# Interface chemistry of a minibinder against a copper(I)-binding protein

The target is a copper(I)-binding protein from Nonomuraea.

Target sequence: MRIVLICTTLLLATACSSGNQPDWWRTNQTDGQVGPVRLVHVNIEAPPMDEQKPGGTLPLYLTLFNDAAVEQVLDAVSTVEAKKVVYRSGSAAPVERMRVVVPPKGELSLQKGNGRPYLELVGMDRQLGNTTIPVTFRFPTAGTVTIRVPVRAGRPSPAPS

Starting binder sequence: LHFDNARELYEFVQRRFQQRQRARLESGAMSDDDFWDRFLPLRDRAKALYRQGRDILPLLDAA

Predicted starting complex, target first:
């Protein structure tokens, strides 16, 4: 009987990794990746909880990057918190079965404003405060990823500190 | 100044803007929401200049 008590020696010697802290570590809470696709600054905008209507709609924002030399397509988004997630672009009817193309080596911003397209959670199952919810993004070629997406609810809560 | 893809431009602008705002971010004078509200338009402008073959550093250094 051999107990190999190998100290995975703490390389705490270490303490001195004093480079610039990558600013994106603060965004990793809202970021994801699947193959060549990066999902950046993923967030949900919401009014204050008491203004959220039953079965209501909340916008979902992100920026998509495609590091591949071929197109990538987002064709579905889902969450357990809503009946469906739809794509909005201009005056076109919103669609659930989407074909959102991210150009080779390019990007697409899904963010309301300046005529940009964006996503919507439709038929919300409950009111959401400052929390995170799981949202699943499907790319037929790159794969599927689930991100814990922050909900930016209403006014800032009264500051404790 | 050359980027191989759109993500490299985005990250360059983000890092440079964050460095310039570091004191405000560290002190809490700039919230995360404030950062993103200012960063995203800045990055849109930088992207437009870059696609025109123009230097983006003056824009970023003034931000």

All structures and binding outcomes described here come from computation, and none has been measured.

## The second helix at target H41 and E107

The first candidate carries W36Y in the binder's second helix, where the tryptophan rests against target H41. Predicted binding is weaker, and the starting design remains the parent sequence. In a shifted pose, the tyrosine packs against target H41 and Q111 and forms a hydrogen bond to H41. These additions apparently do not make up for the broader ring surface of tryptophan.

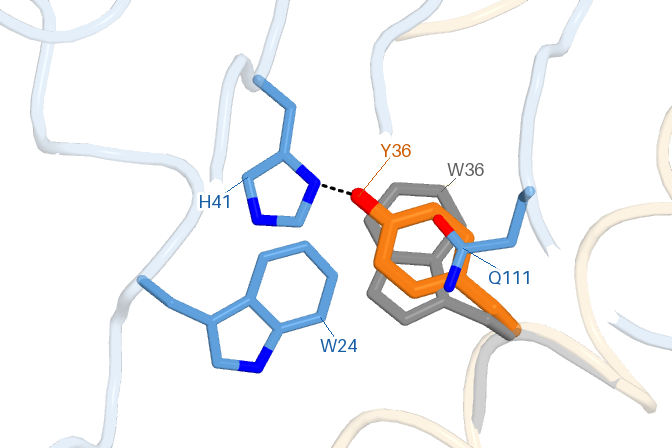
W36Y near target W24, H41 and Q111, with the old binder overlaid on the new pose, the old side chain in gray, the new one in orange and target residues in blue. Dashes in these pictures mark polar contacts in a single prediction; the text follows the consensus of the predictions, so the two can differ.

Further along the same helix, R43Y replaces an arginine that forms a salt bridge with target E107. This candidate is predicted to bind far more tightly and becomes the parent sequence. The tyrosine both lies against E107 and hydrogen bonds to it, and the binder moves so that its Q18 meets target W24. A rigid ring with a hydroxyl group may fit this glutamate better than a flexible charged chain does, although the repositioning could also contribute.

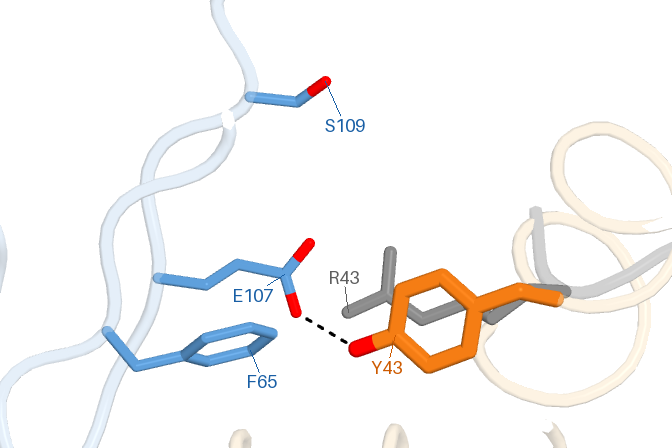
R43Y with target F65, E107 and S109.

W36Y is next made with Y43 in place, again replacing the tryptophan that contacts target H41. The candidate underperforms in silico, so W36 stays. The pose shifts, and the tyrosine still touches H41, this time without a hydrogen bond. The same result in both backgrounds suggests that the site prefers the larger indole ring.

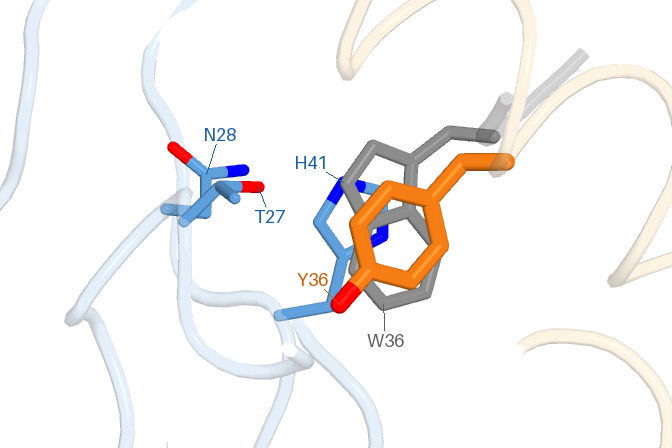
W36Y with target T27, N28 and H41.

## Around target F65 and E107

In the binder's first helix, R7G removes an arginine that packs against target R38, F65 and D67, forming a salt bridge with D67 while lying close to the like charge of R38. Predicted binding is much weaker, and the change is discarded. Glycine only grazes R38 and F65, and in the shifted pose binder L40 leaves target Q111. The lost packing and charge pairing probably explain the drop, perhaps compounded by glycine's tendency to destabilize helices.

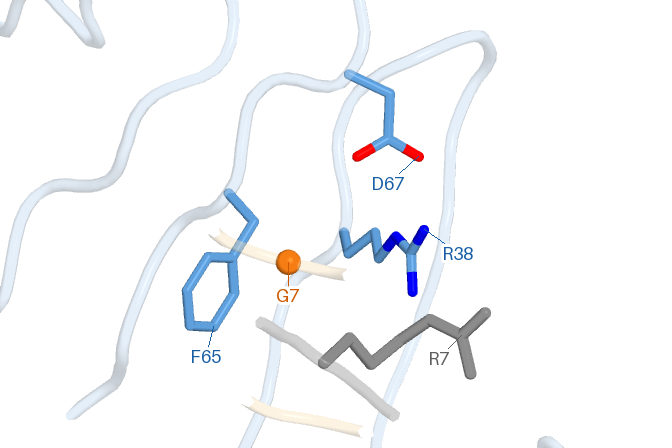
R7G with target R38, F65 and D67.

One helical turn onward, Y10R replaces a binder tyrosine that sits on target V40 and F65. The candidate is far inferior by the score and is set aside. No reliable pose emerges, so the arginine's contacts cannot be described. A charged side chain is plausibly a poor match for the nonpolar patch that the ring covers.

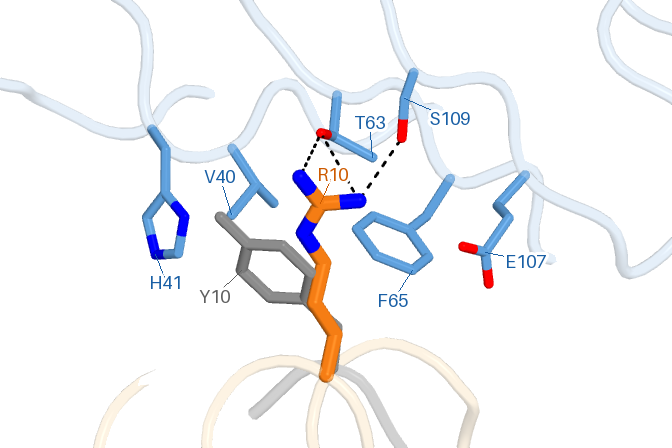
Y10R with target V40, H41, T63, F65, E107 and S109.

A6P alters the start of the first helix, where the binder's alanine nestles against target F65, G106 and E107 and makes a backbone hydrogen bond to the backbone of target K105. Predicted binding is about the same, and the parent sequence is retained. Proline preserves the packing but, having no amide hydrogen, gives up the hydrogen bond. As the pose adjusts, binder D32 gains a salt bridge with target R26, while binder N5 and Q18 part from target K105 and W24, respectively. The gains and losses may cancel.

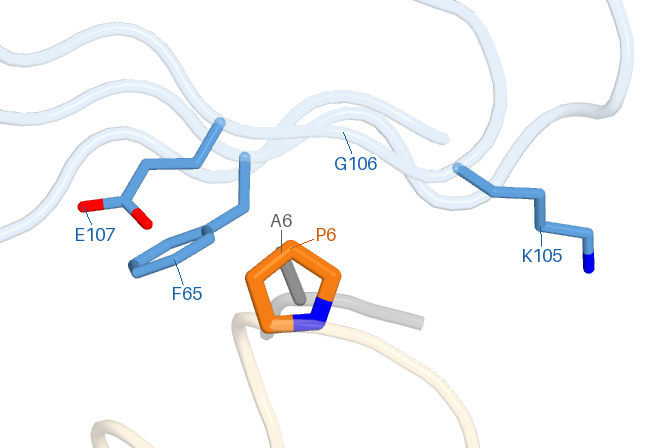
A6P with target F65, K105, G106 and E107.

Y10W enlarges the binder ring that covers target V40 and F65. The candidate performs on a par with the parent sequence in silico and is not adopted. Tryptophan keeps those contacts and reaches target T63, while binder D33 gains a salt bridge with target R155. Taken with Y10R, this suggests that the patch favors an aromatic ring and that tyrosine is already large enough.

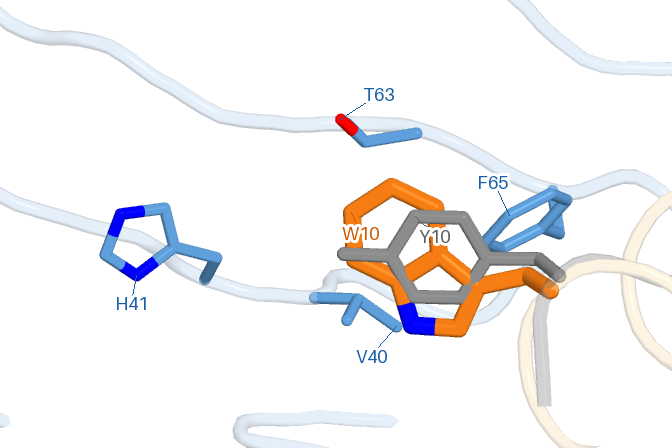
Y10W with target V40, H41, T63 and F65.

On the second helix, K47Y replaces a binder lysine that lies along target E107 and forms a salt bridge with it. The change is expected to reduce affinity, and K47 is kept. The new tyrosine scarcely reaches E107, the pose shifts, and binder Y43 loses its hydrogen bond to that glutamate. E107 thus seems best served by a tyrosine at position 43 together with a positive charge at 47.

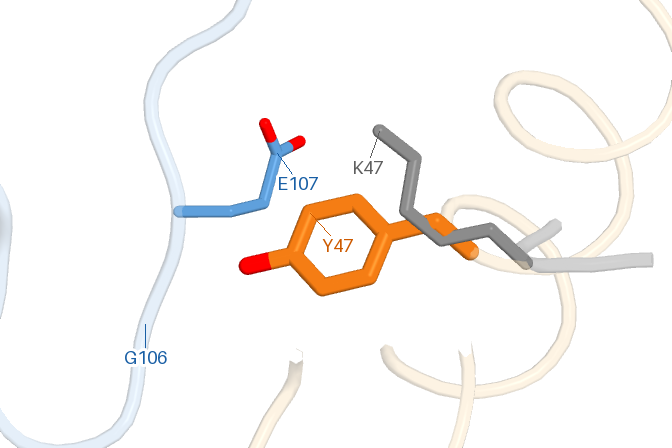
K47Y with target G106 and E107.

R7Q puts a neutral amide in place of the binder arginine that pairs with target D67 and packs beside target R38 and F65. This candidate is predicted to bind more weakly and is dropped. The binder adopts a different pose, in which glutamine contacts R38 and F65 and hydrogen bonds to R38, but no longer engages D67. Relief from the neighboring like charge appears to be worth less than the interaction with D67.

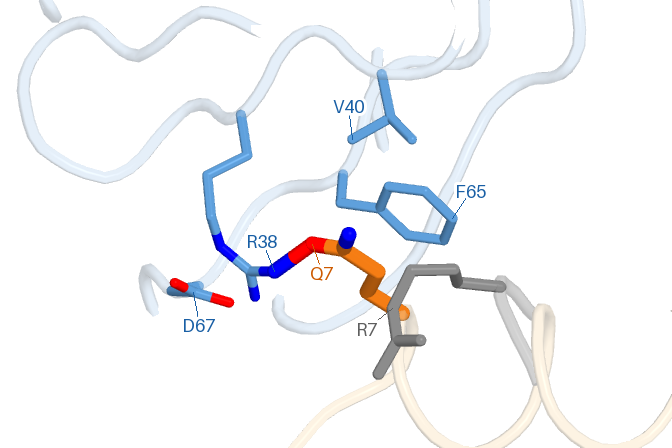
R7Q with target R38, V40, F65 and D67.

A6K introduces a long, charged side chain where the binder's alanine meets target F65, G106 and E107 and the backbone of K105. It underperforms by a wide margin in silico, leaving the parent sequence unchanged. The lysine touches F65, hydrogen bonds to the K105 backbone and forms a salt bridge with E107. The pose shifts, bringing binder R7 to target V40 and binder Y10 to target T63, but separating R7 from target D67 and binder N5 from K105. Since compact proline is tolerated here, the likely problem is that lysine's length displaces its neighbors.

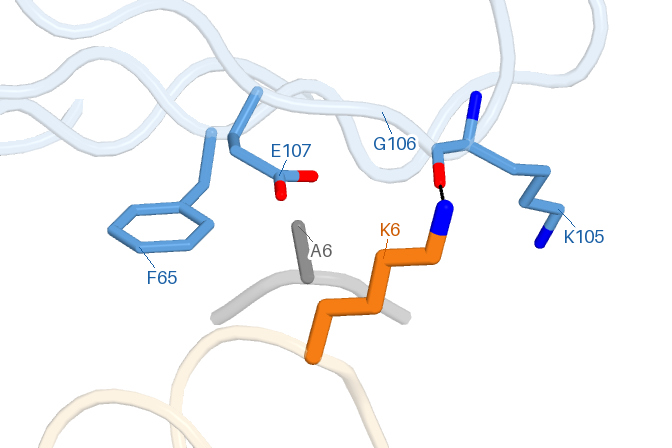
A6K with target F65, K105, G106 and E107.

## The first helix and its preceding loop

Q14R changes a glutamine in the binder's first helix that makes only glancing contact with target N28. Expected affinity is essentially unaltered, and Q14 remains. The arginine ends up near the like charge of target R26 and finds no favorable partner. Neither side chain seems to contribute much at this position.

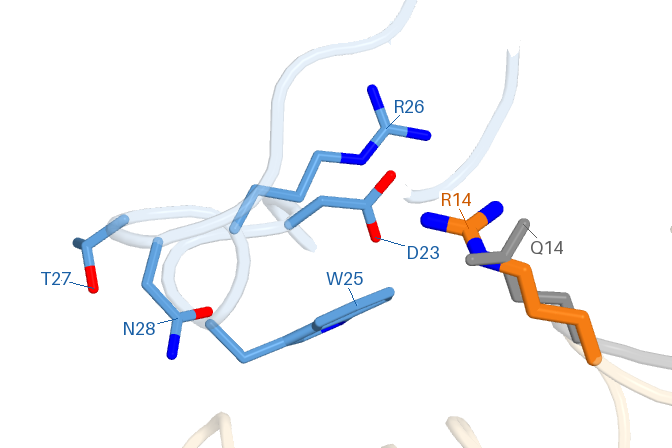
Q14R with target D23, W25, R26, T27 and N28.

In the loop before the first helix, N5A removes a binder asparagine that hydrogen bonds to target D67 and leans on target K105. The candidate is level with the parent sequence by the score and is not carried forward. Alanine keeps the K105 contact and loses the hydrogen bond. That bond may bring little net benefit, as is common for polar groups that could equally bond to water.

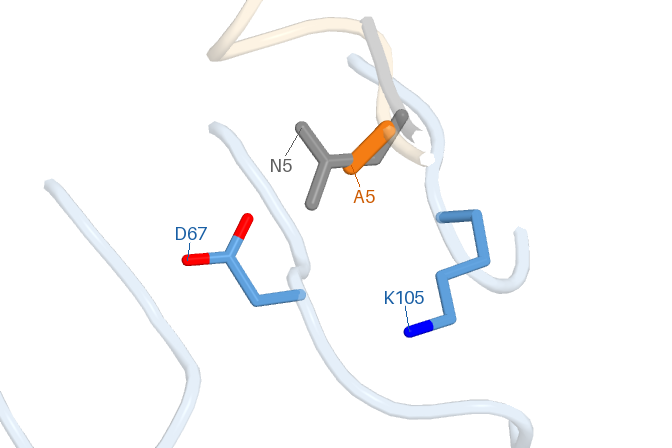
N5A with target D67 and K105, the old binder overlaid on the new pose.

N5T exchanges the same asparagine, with its contacts to target D67 and K105, for a branched hydroxyl side chain. Predicted binding is stronger, and this candidate becomes the parent sequence. Threonine packs against both D67 and K105, and binder D33 gains a salt bridge with target R155. That bridge also appears with Y10W, without benefit, so the likelier explanation is the packing against D67, which neither asparagine nor alanine provides.

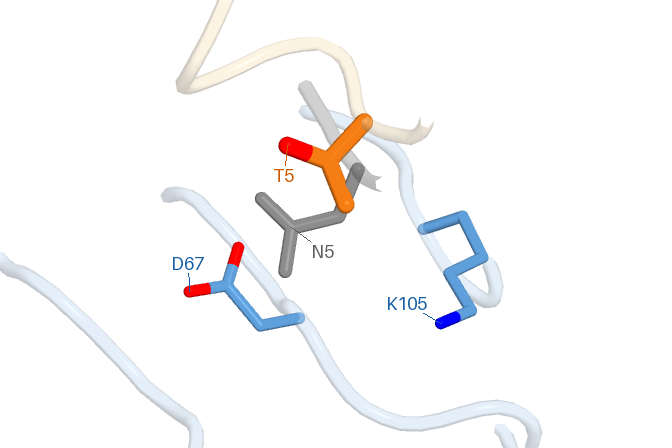
N5T with target D67 and K105.

With T5 in place, R7L substitutes a hydrophobic residue for the binder arginine that contacts target R38 and F65 and pairs with target D67. The candidate is inferior by the score, and R7 is retained. In a shifted pose, leucine packs against R38 and F65 but offers nothing to D67. Every replacement tried here loses D67, and glycine, which also loses most of the packing, fares worst, suggesting that both roles of the arginine matter.

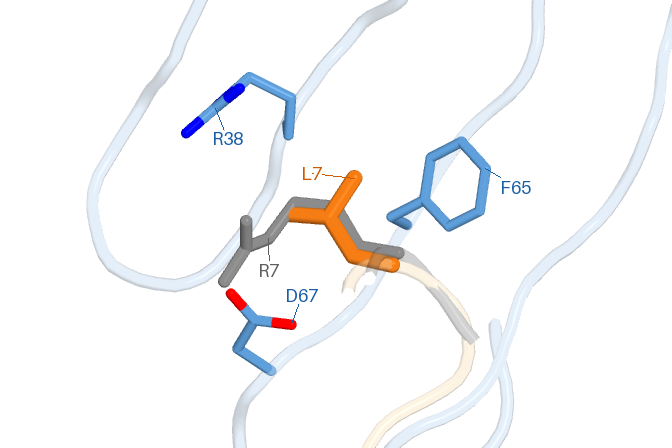
R7L with target R38, F65 and D67.

## Toward the ends of the target chain

D37Y places a ring on the binder's second helix, where the aspartate has no persistent contact with the target. Predicted binding is comparable to that of the parent sequence, which is kept. The tyrosine lies against target P158, A159 and P160, while binder D33 loses its salt bridge with target R155. These effects may offset each other, or packing against a possibly mobile chain end may be worth little.

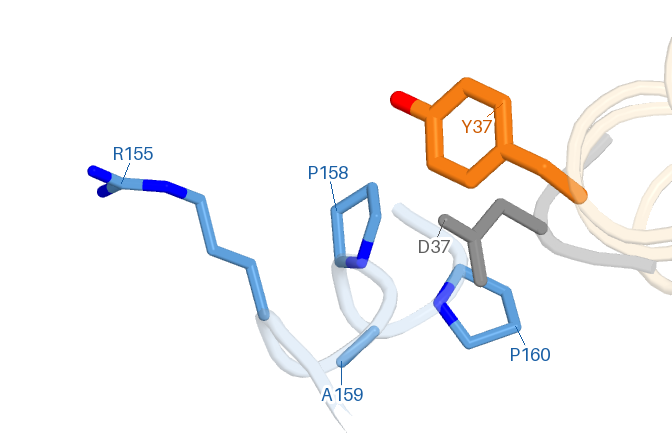
D37Y with target R155, P158, A159 and P160.

R15L replaces an arginine in the binder's first helix that likewise lacks a stable partner on the target. The candidate roughly matches the parent sequence in silico and is not taken up. Leucine makes no lasting contact either, which probably explains why removing the charge has so little effect.

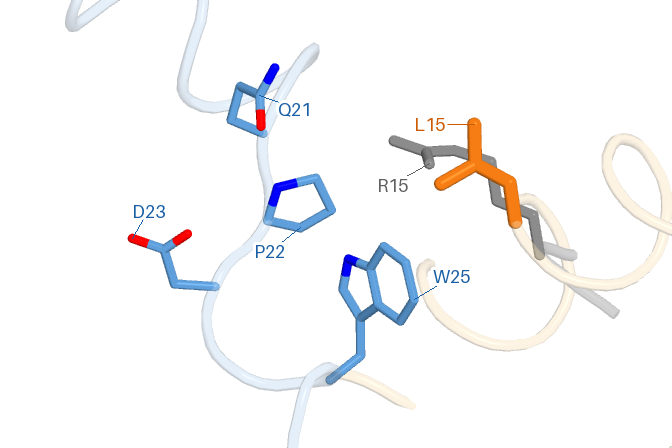
R15L with target Q21, P22, D23 and W25.

R15M puts a flexible, nonpolar methionine in place of the same unengaged arginine. Predicted affinity is about the same, and R15 stays. Although the pose shifts, methionine does not settle against the target, consistent with a position outside the working interface.

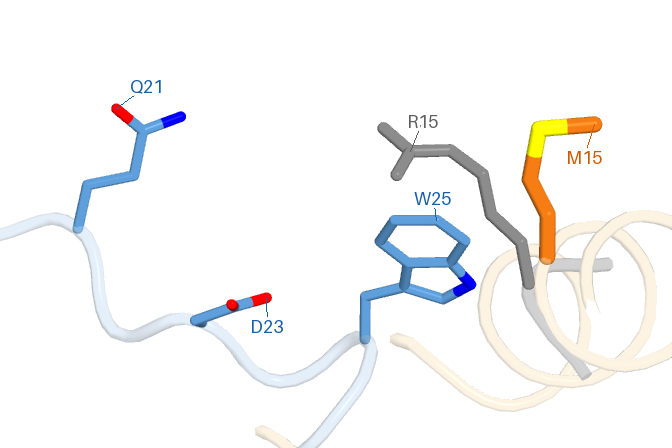
R15M with target Q21, D23 and W25.

## The interface as a whole

The best design overall carries N5T+R43Y. It is predicted to bind far more tightly than the starting design, and its interface is modelled with confidence.

Final binder sequence: LHFDTARELYEFVQRRFQQRQRARLESGAMSDDDFWDRFLPLYDRAKALYRQGRDILPLLDAA

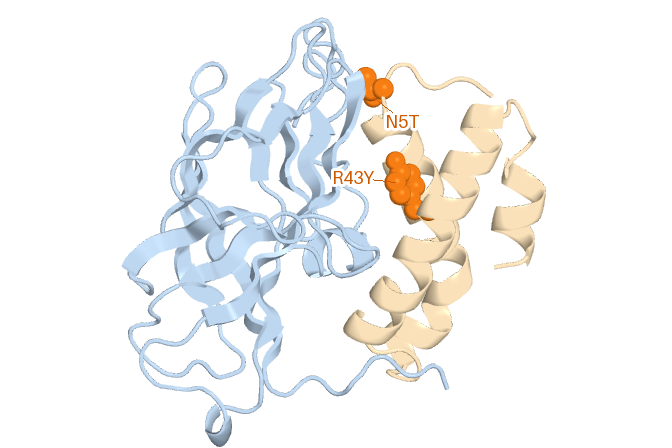
The whole final complex, with the target in pale blue, the binder in pale orange and the side chains changed by N5T+R43Y as orange spheres.

The predictions favor a binder that covers target F65 and V40 while engaging the nearby acidic residues D67 and E107. On the first helix, this calls for a compact residue at position 6, either alanine or proline, an arginine at 7 that combines packing with a salt bridge to D67, and tyrosine or tryptophan at 10. In the preceding loop, threonine is the best of the residues tried at position 5, where it fits against target D67 and K105.

On the second helix, the predictions favor tryptophan at 36 against target H41, and tyrosine at 43 with lysine at 47 around target E107. The tyrosine gives the largest predicted gain. In the final model, binder Q18, R22 and L25 also gather on target W24, binder L40 touches target Q111, binder D33 pairs with target R152 and R155, and binder D44 pairs with target R116. No candidate changes these binder residues, so their individual importance is untested.

The changes to avoid, by these predictions, are a long side chain at binder position 6, loss of the arginine at 7, a charge in place of the ring at 10, a smaller ring at 36, and a ring in place of the lysine at 47. The substitutions tried at 14, 15 and 37 make little difference. More generally, a new hydrogen bond or salt bridge does not ensure stronger predicted binding, and each has to be weighed against the contacts that the binder gives up to form it.